# A minibinder against a bacterial C_GCAxxG_C_C family protein

The starting design is an 85-residue minibinder that lays its third helix and its N-terminal loop against the target, a bacterial C_GCAxxG_C_C family protein.

Target sequence: MESRVEQAIERHKRGFNCAQAVACTYCDLAGVSEDVMFRMMEGFGAGMGAMECTCGAVSGAVAVAGMKNSNGRDLANSKGKTYQLSRKITNEFREKNGSTVCKDLKGVETKQVLRSCDGCIADAAELVEKILFTQE

Starting binder sequence: SNYFNSLYGSFIKELMEVYRRYGSSKALRKFIRENGKDVDFAIGLVGYFISKMEREIEESKNKDPKREKELEEMIRTLEKILELL

The two are predicted to dock like this:
């Protein structure tokens, strides 16, 4: 597939938060309307509102993994594979950037910025493409 | 507990001053962009500072009523900023 990383960054510039920017860019491939994904992911921005929790870009990527891989509520047997995809996304993001936690990435307490907002979006979008959609 | 000496403390202090002077979404958004930040990041950062101030109030256990009132006023201002962003 052609990369959509720049589309995710453009969504962020239009006012999407990091979780919305990543997740909405792939919502068609995940079988979810953009408005549903936008609304669902809004609360995950800024590390769930106060920078204390998971980076929104990572949360958005993990949401796409769930929507793509889950067999749905009537066949509740896909958690093992879905968690494997989530672990690959989160582990590779952490290995590259040193953390998955919003405040750590932005250096709010440490004074050391590990990754910019657009950088986090780009990295998470690349992981979505690599891990969820690249293999034919 | 001097929030204005943190990495983004001066930005937050100035953002509150913009709110107090102009009280408008347009002025707040303009200030944020002029400082090389996007509105989404600023919203998250305000949330961070509110959370830290709320925790300090809880941890003080009413030992410093003057400080608690000061923090509550700052929180109220930051919450008003969020309503405009």
């Amino acid at each position: 597939m052609e990369s959509r990383v720049e589309q995710a960054i453009e969504r962020h510039k239009r006012g999407f938060n990091c979780a919305q920017a990543v997740a909405c860019t792939y919502c068609d491939l995940a079988g979810v309307s953009e408005d549903v994904m936008f609304r669902m992911m809004e609360g995950f921005g800024a590390g769930m509102g106060a920078m204390e929790c998971t980076c929104g870009a990572v949360s958005g990527a993990v949401a796409v993994a769930g929507m793509k891989n889950s067999n749905g509520r009537d066949l509740a047997n896909s958690k093992g594979k879905t968690y494997q995809l989530s672990r690959k996304i989160t582990n590779e993001f952490r290995e590259k950037n040193g953390s998955t936690v919003c405040k750590d990435l932005k250096g709010v307490e440490t004074k050391q910025v590990l990754r910019s907002c657009d950088g986090c979006i780009a990295d998470a979008a690349e992981l979505v493409e690599k891990i969820l959609f690249t293999q034919e | 507990s001097n929030y204005f000496n943190s990495l983004y403390g001066s930005f937050i202090k100035e953002l509150m001053e913009v709110y107090r002077r102009y009280g408008s979404s347009k002025a707040l958004r303009k200030f944020i962009r002029e400082n090389g930040k996007d509105v989404d990041f600023a919203i998250g950062l305000v949330g961070y500072f509110i959370s830290k101030m709320e925790r300090e109030i809880e941890e003080s256990k009413n030992k410093d009523p003057k400080r608690e009132k000061e923090l509550e006023e700052m929180i109220r201002t930051l919450e008003k900023i969020l309503e405009l962003l």

All structures and binding outcomes here are computed predictions, not measurements.

Along binder helix 3, D40 hydrogen-bonds to target H12, and F41 rests against target M51, K106 and C117. Binder L45 and Y48 also meet target M51. Y48 additionally touches target V108 and hydrogen-bonds to target E109, which forms a salt bridge with binder K52. In the binder's loop, L7 lies against target K111, while Y8 touches target V108 and hydrogen-bonds to the backbone of target K106.

Each trial mutates the template, meaning the best design so far, and is compared with it. Mutations are always in the binder.

## The face of helix 3

Trial 1 makes S6R/G44P/L45P/Y48H, and predicted binding is greatly reduced. The variant cannot be placed reliably on the target. In the template, G44 skims target A46, G49 and M51, with L45 beside it. Proline lacks a backbone amide hydrogen, so two in a row probably disrupt this helix, though the other mutations may contribute.

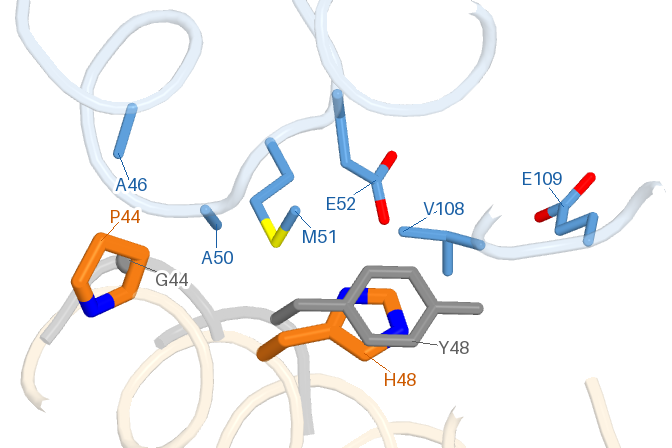
Y48H and G44P, with old side chains gray, new ones orange, and target A46, A50, M51, E52, V108 and E109 blue. These views use one predicted model apiece and draw its polar contacts as dashes; the text goes by what most predictions agree on, which may be fewer bonds.

In trial 2, the G44Y/L45W interaction is predicted to lose much of the template's strength. No dependable binding arrangement emerges. Both positions face target M51, and two large aromatic rings plausibly crowd a spot where glycine lets the helix approach closely.

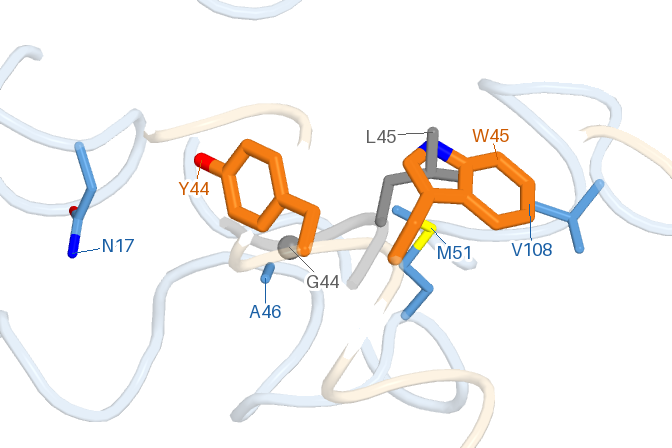
G44Y and L45W with target N17, A46, M51 and V108.

Trial 3, L7Y/D40I/F41R/L45M, is expected to bind far more loosely than the template. Its placement is uncertain. Isoleucine cannot reproduce the D40 hydrogen bond to target H12, and arginine brings charge to the largely nonpolar contact made by F41. Either could be costly.

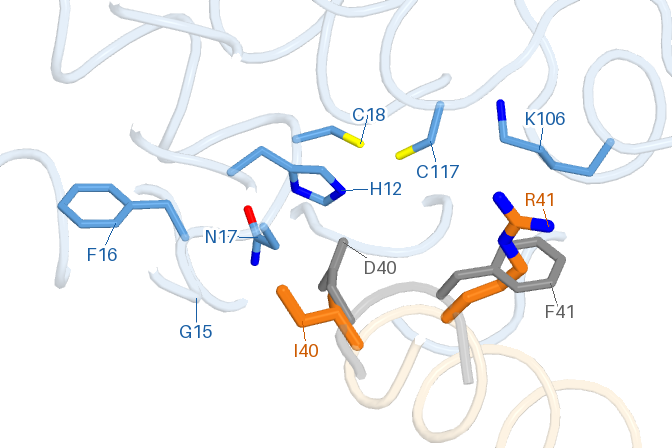
D40I and F41R with target H12, N17, K106, C117 and their neighbors.

For trial 4, G47M/S51N, the predicted binding outlook is positive. The old glycine and serine only graze the target around A50, whereas M47 and N51 both settle against that alanine. Longer side chains seem to fill unused space, with flexible, nonpolar methionine well suited to a methyl group. Both mutations enter the template.

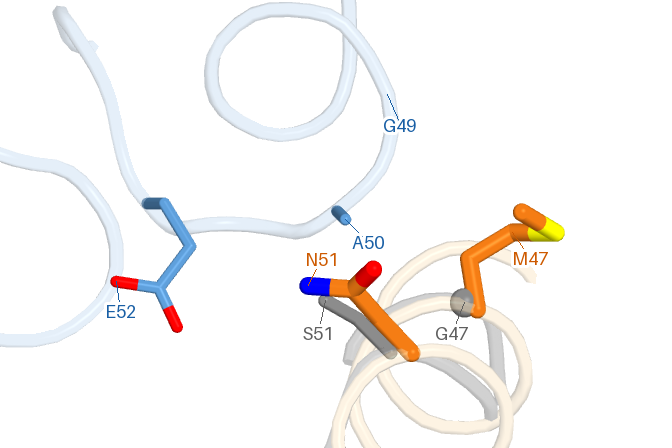
G47M and S51N with target G49, A50 and E52.

## The flanks near target H12 and E109

In trial 5, the D38N/D40K complex is modelled as less tight than the template. Binder loop residue 38 sheds a negative charge near target D118 but mostly withdraws from target H12. Where D40 touches target N17 in this template, K40 also reaches target H12, G15 and F16 and hydrogen-bonds to the H12 backbone. The wider contact does not explain the decline, although the site may prefer an acid to a base.

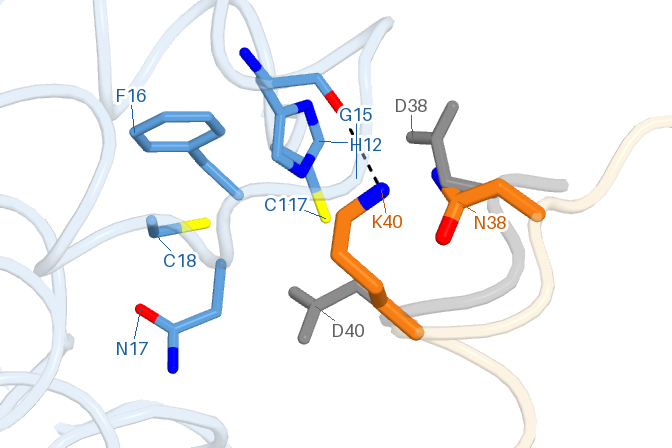
D40K and D38N with target H12, G15, F16, N17, C18 and C117.

Trial 6 compares N5H/L7I/Y48H/K52M with the template, and its computed binding is worse. H48 stays against target M51 and V108 and finds the backbone of target A50, but both the Y48 hydrogen bond and the K52 salt bridge to target E109 disappear. I7 keeps target K111 while losing G107, and position 5 remains marginal. Releasing E109 is a likely cost.

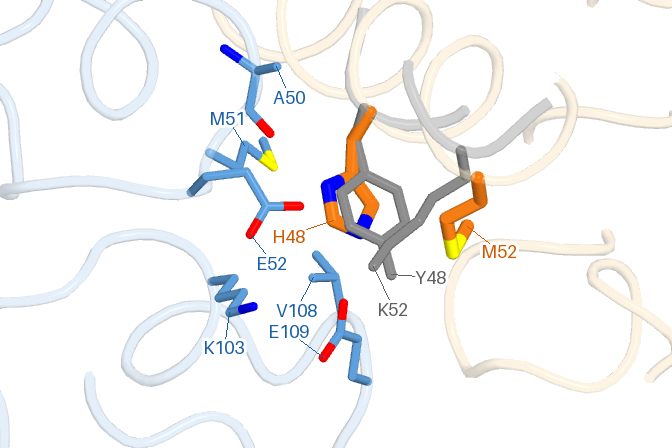
Y48H and K52M with target A50, M51, E52, K103, V108 and E109.

After L7R/D40N/F41M/Y48K in trial 7, predicted binding falls sharply. No trustworthy pose is found. The binder gives up the rings that meet target C117 and M51, and exchanges the leucine beside target K111 for a like charge. Lost nonpolar contact and repulsion are both plausible causes.

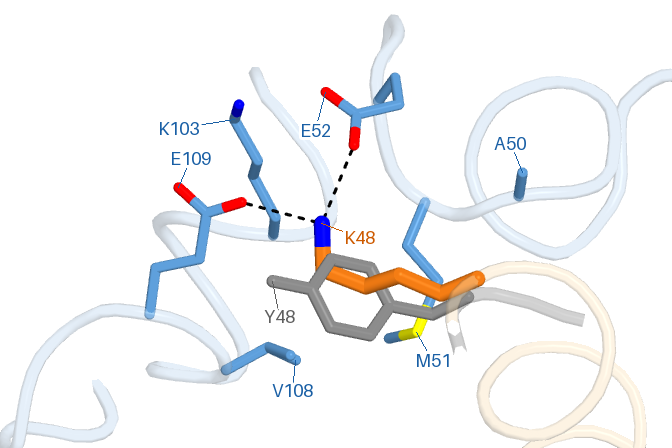
Y48K with target A50, M51, E52, K103, V108 and E109.

The L7Y/D38Q/F41Y/G44L interaction of trial 8 is computed to be far weaker than the template's. The binder has no well-defined position. Every mutation enlarges a side chain, so crowding is a reasonable guess, particularly where G44 passes target A46 and M51.

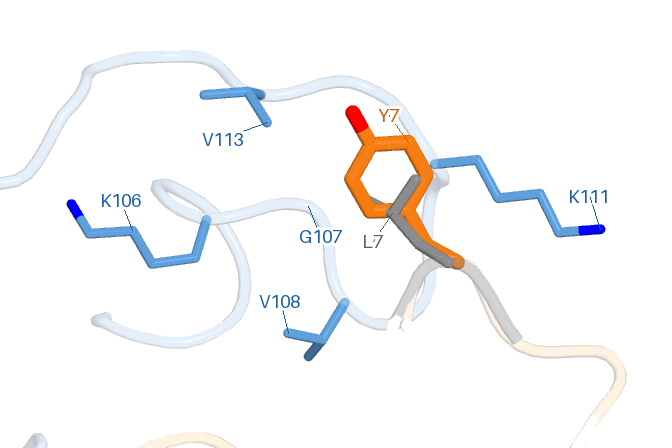
L7Y with target K106, G107, V108, K111 and V113.

## The patch around target A50

Trial 9, V46P/M47G/N51S/M74N, is predicted to be looser than the template. Restoring glycine and serine leaves target A50 only lightly touched, although binder D38 gains a hydrogen bond to target H12 and a contact with target C117. Binder positions 46 and 74 lie off the interface, but proline may distort helix 3.

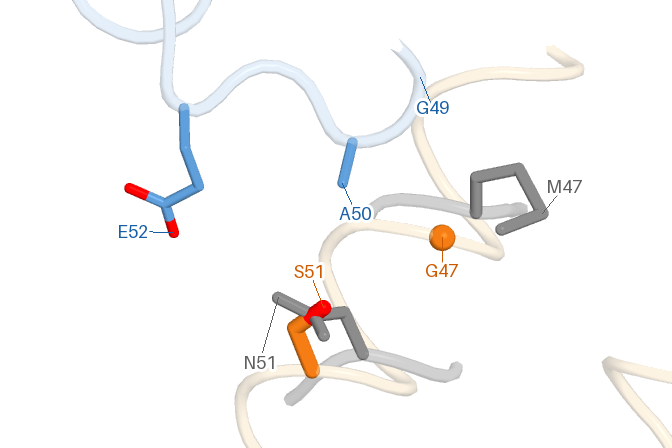
M47G and N51S with target G49, A50 and E52.

For M47G/N51L/E68R/T77V in trial 10, the computed outlook is negative. L51 keeps target A50 and adds target E52, while G47 loses the methionine's close fit. The helix 4 mutations make no lasting target contact. Trials 9 and 10 share M47G, which suggests that methionine matters without isolating it.

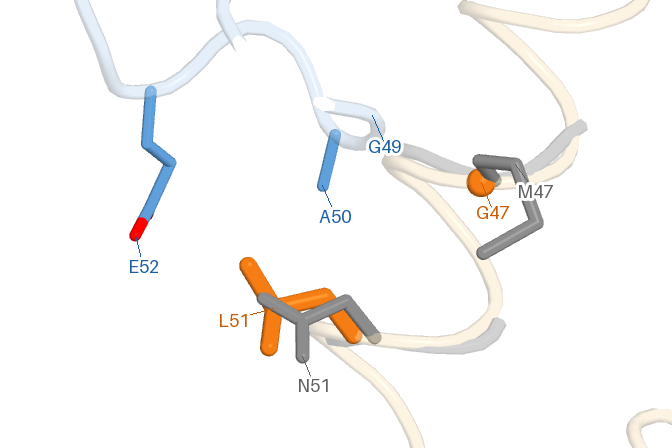
N51L and M47G with target G49, A50 and E52.

## The N-terminal loop and helix 3 together

In trial 11, the S6T/S10E/K13L/F49H complex is predicted to bind more tightly than the template. Unlike serine, T6 rests on target V108, perhaps through its extra methyl group. Nearby, binder L7 gains a backbone-to-backbone hydrogen bond with V108, binder N5 hydrogen-bonds to target K111, and binder Y8 leans on target K106. The other three mutated positions have no persistent target contact, though they could act indirectly.

A better-seated loop appears to outweigh two losses, the N51 contact with target A50 and the K52 salt bridge to target E109. All four mutations are carried forward.

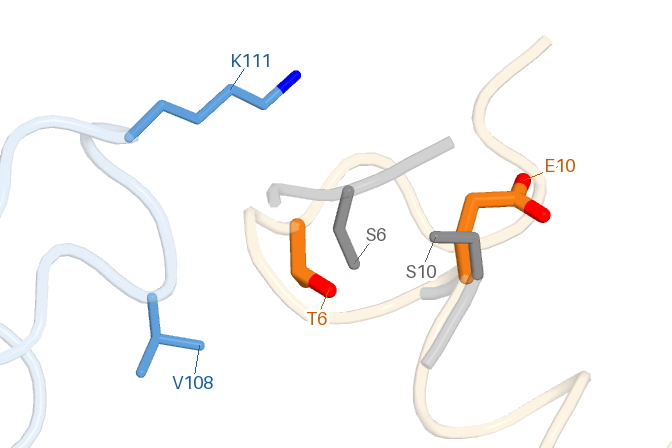
S6T and S10E with target V108 and K111.

Trial 12 sets D40S/F41Y/G44T/R55K against this template, and modelled binding is much worse. S40 loses the hydrogen bond to target H12, Y41 leaves target M51, and K55 drops the salt bridge that R55 makes with target E52. T44 presses against target A46 and M51, while target A50 loses binder M47 and regains N51. Binder D38 also leaves H12, so the helix may be shifting.

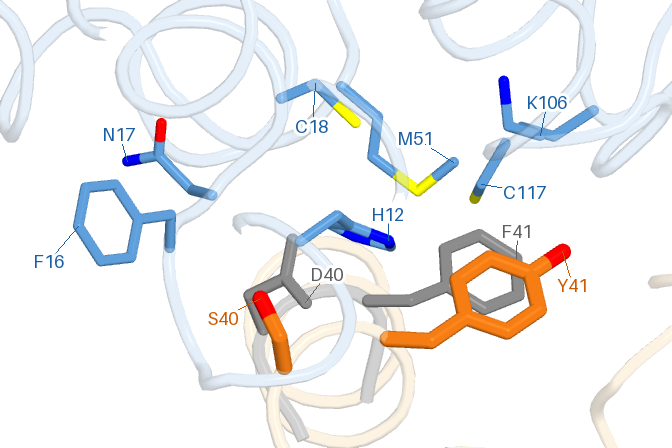
D40S and F41Y with target H12, F16, N17, C18, M51, K106 and C117.

With T6R/L45M/M47A/Y48P in trial 13, expected binding drops steeply. The complex is too uncertain for contacts to be read. Proline removes the ring that spans target M51, V108 and E109 and may kink the helix, while alanine offers target G49 and A50 less surface than methionine.

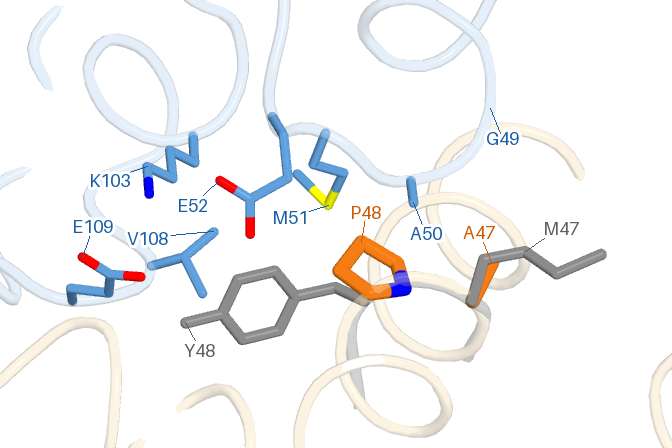
Y48P and M47A, with the variant laid onto the template's pose, beside target G49, A50, M51, V108 and E109.

In trial 14, the L7S/D40H/M47Q/Y48D interaction loses a great deal of predicted strength. No convincing placement is found. Three large, mostly nonpolar side chains become polar, and D48 would put a negative charge near target E109, where tyrosine supplies a hydrogen bond.

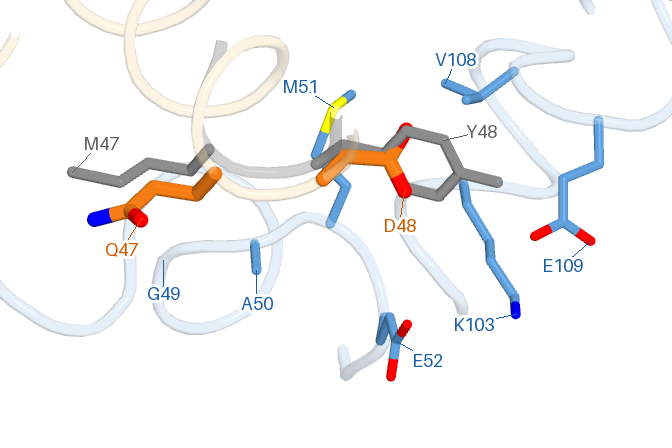
Y48D and M47Q with target G49, A50, M51, E52, V108 and E109.

Trial 15, L7R/M47F/Y48L/R55Q, is modelled as far looser than the template. R7 retains the leucine's contacts and adds target V113 and a hydrogen bond to the target K111 backbone, and binder K52 regains its salt bridge. However, L48 loses target E109, F47 loses target G49, Q55 loses target E52, and binder D38 and D40 give up their hold on target H12. These losses apparently outweigh the gains.

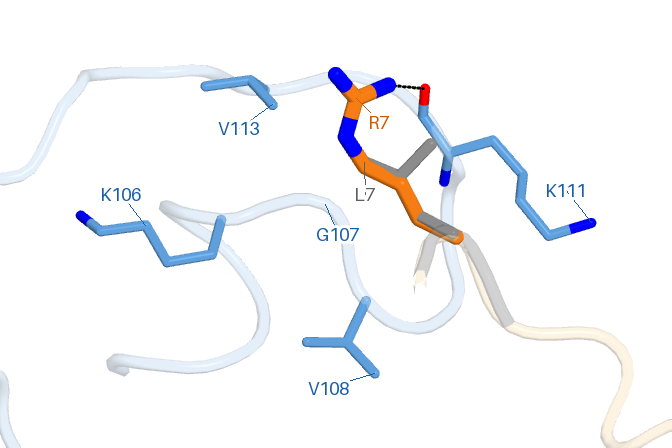
L7R with target K106, G107, V108, K111 and V113.

## The loops at the rim

For trial 16, K37Y/D38S/N62G/K63R, the predicted outlook is positive. Of these loop positions, only 38 meets the target. Serine merely brushes target H12, but it removes the aspartate's negative charge from beside target D118. Relief of repulsion may help, though it is not isolated here, and trial 5 removes the same charge alongside D40K and fares worse. All four mutations join the template.

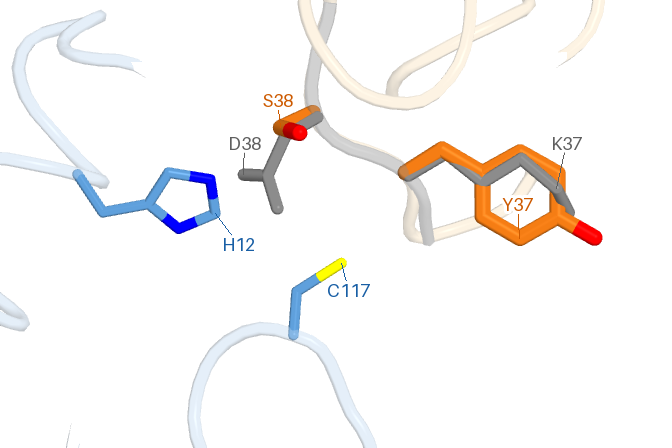
D38S and K37Y with target H12 and C117.

In trial 17, the N5Y/L7E complex is expected to bind much less tightly than the template. Y5 loses the hydrogen bond to target K111, and E7 gives up target G107, V108 and K111, backbone hydrogen bond included. Binder T6 moves from V108 to K111, and Y8 no longer leans on target K106. The loop seems to come unseated, and the returning salt bridge from K52 to target E109 does not compensate.

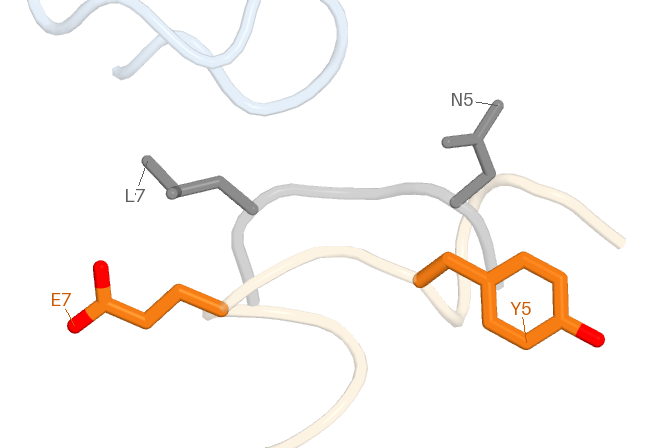
L7E and N5Y, with the old binder laid onto the new pose.

Trial 18 weighs Y3P/E58R against the template, and predicted binding is about equivalent. Neither loop position 3 nor helix position 58 holds a target contact before or after, which fits the neutral result. The template stays as it is.

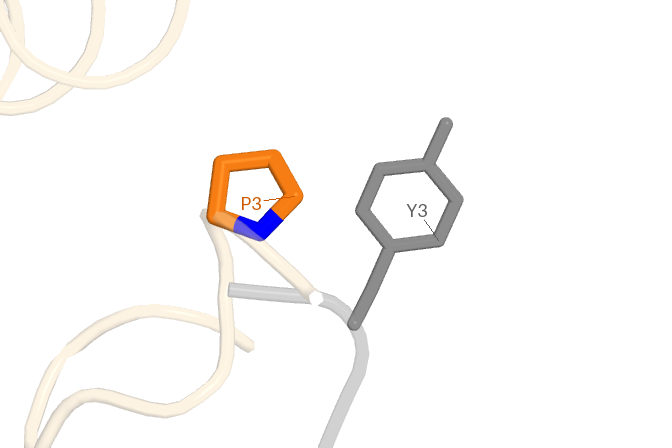
Y3P, with the old binder laid onto the new pose.

## The whole interface

The best design comes from trial 16 and is predicted to bind far better than the start. It combines G47M/S51N, S6T/S10E/K13L/F49H and K37Y/D38S/N62G/K63R.

Final binder sequence: SNYFNTLYGEFILELMEVYRRYGSSKALRKFIRENGYSVDFAIGLVMYHINKMEREIEESKGRDPKREKELEEMIRTLEKILELL

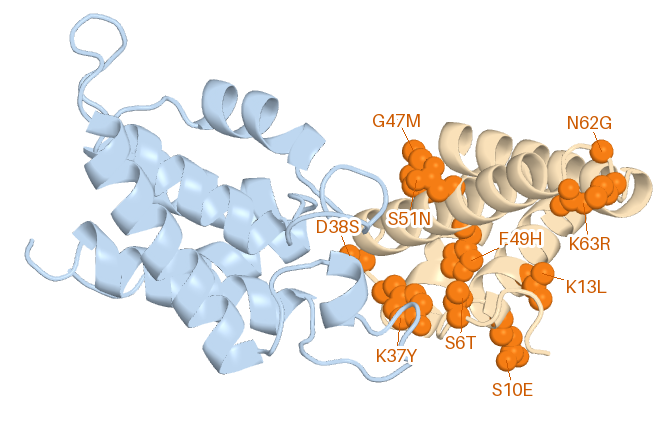
The final complex, with the target pale blue, the binder pale orange and side chains that differ from the start as orange spheres.

Because the mutations come in groups, preferences at single positions are inferences. On helix 3, the predictions favor a nonpolar face: F41 against target K106 and C117, L45 against target M51, and M47 over target G49 and A50. Y48 supplies both a ring for target M51 and V108 and a hydrogen bond to target E109. Polar anchors flank this face, with D40 bonding to target H12 and R55 pairing with target E52.

In the N-terminal loop, they favor T6, a nonpolar L7 and an aromatic Y8 gathered around target V108. Hydrogen bonds to the target backbone, and from N5 to target K111, hold this loop in place.

The predictions argue against prolines in the contacting stretch of helix 3, anything larger than glycine at binder position 44, and replacing L7, D40, F41 or Y48. More tentatively, they favor a small neutral residue over an acid at binder position 38, beside target D118.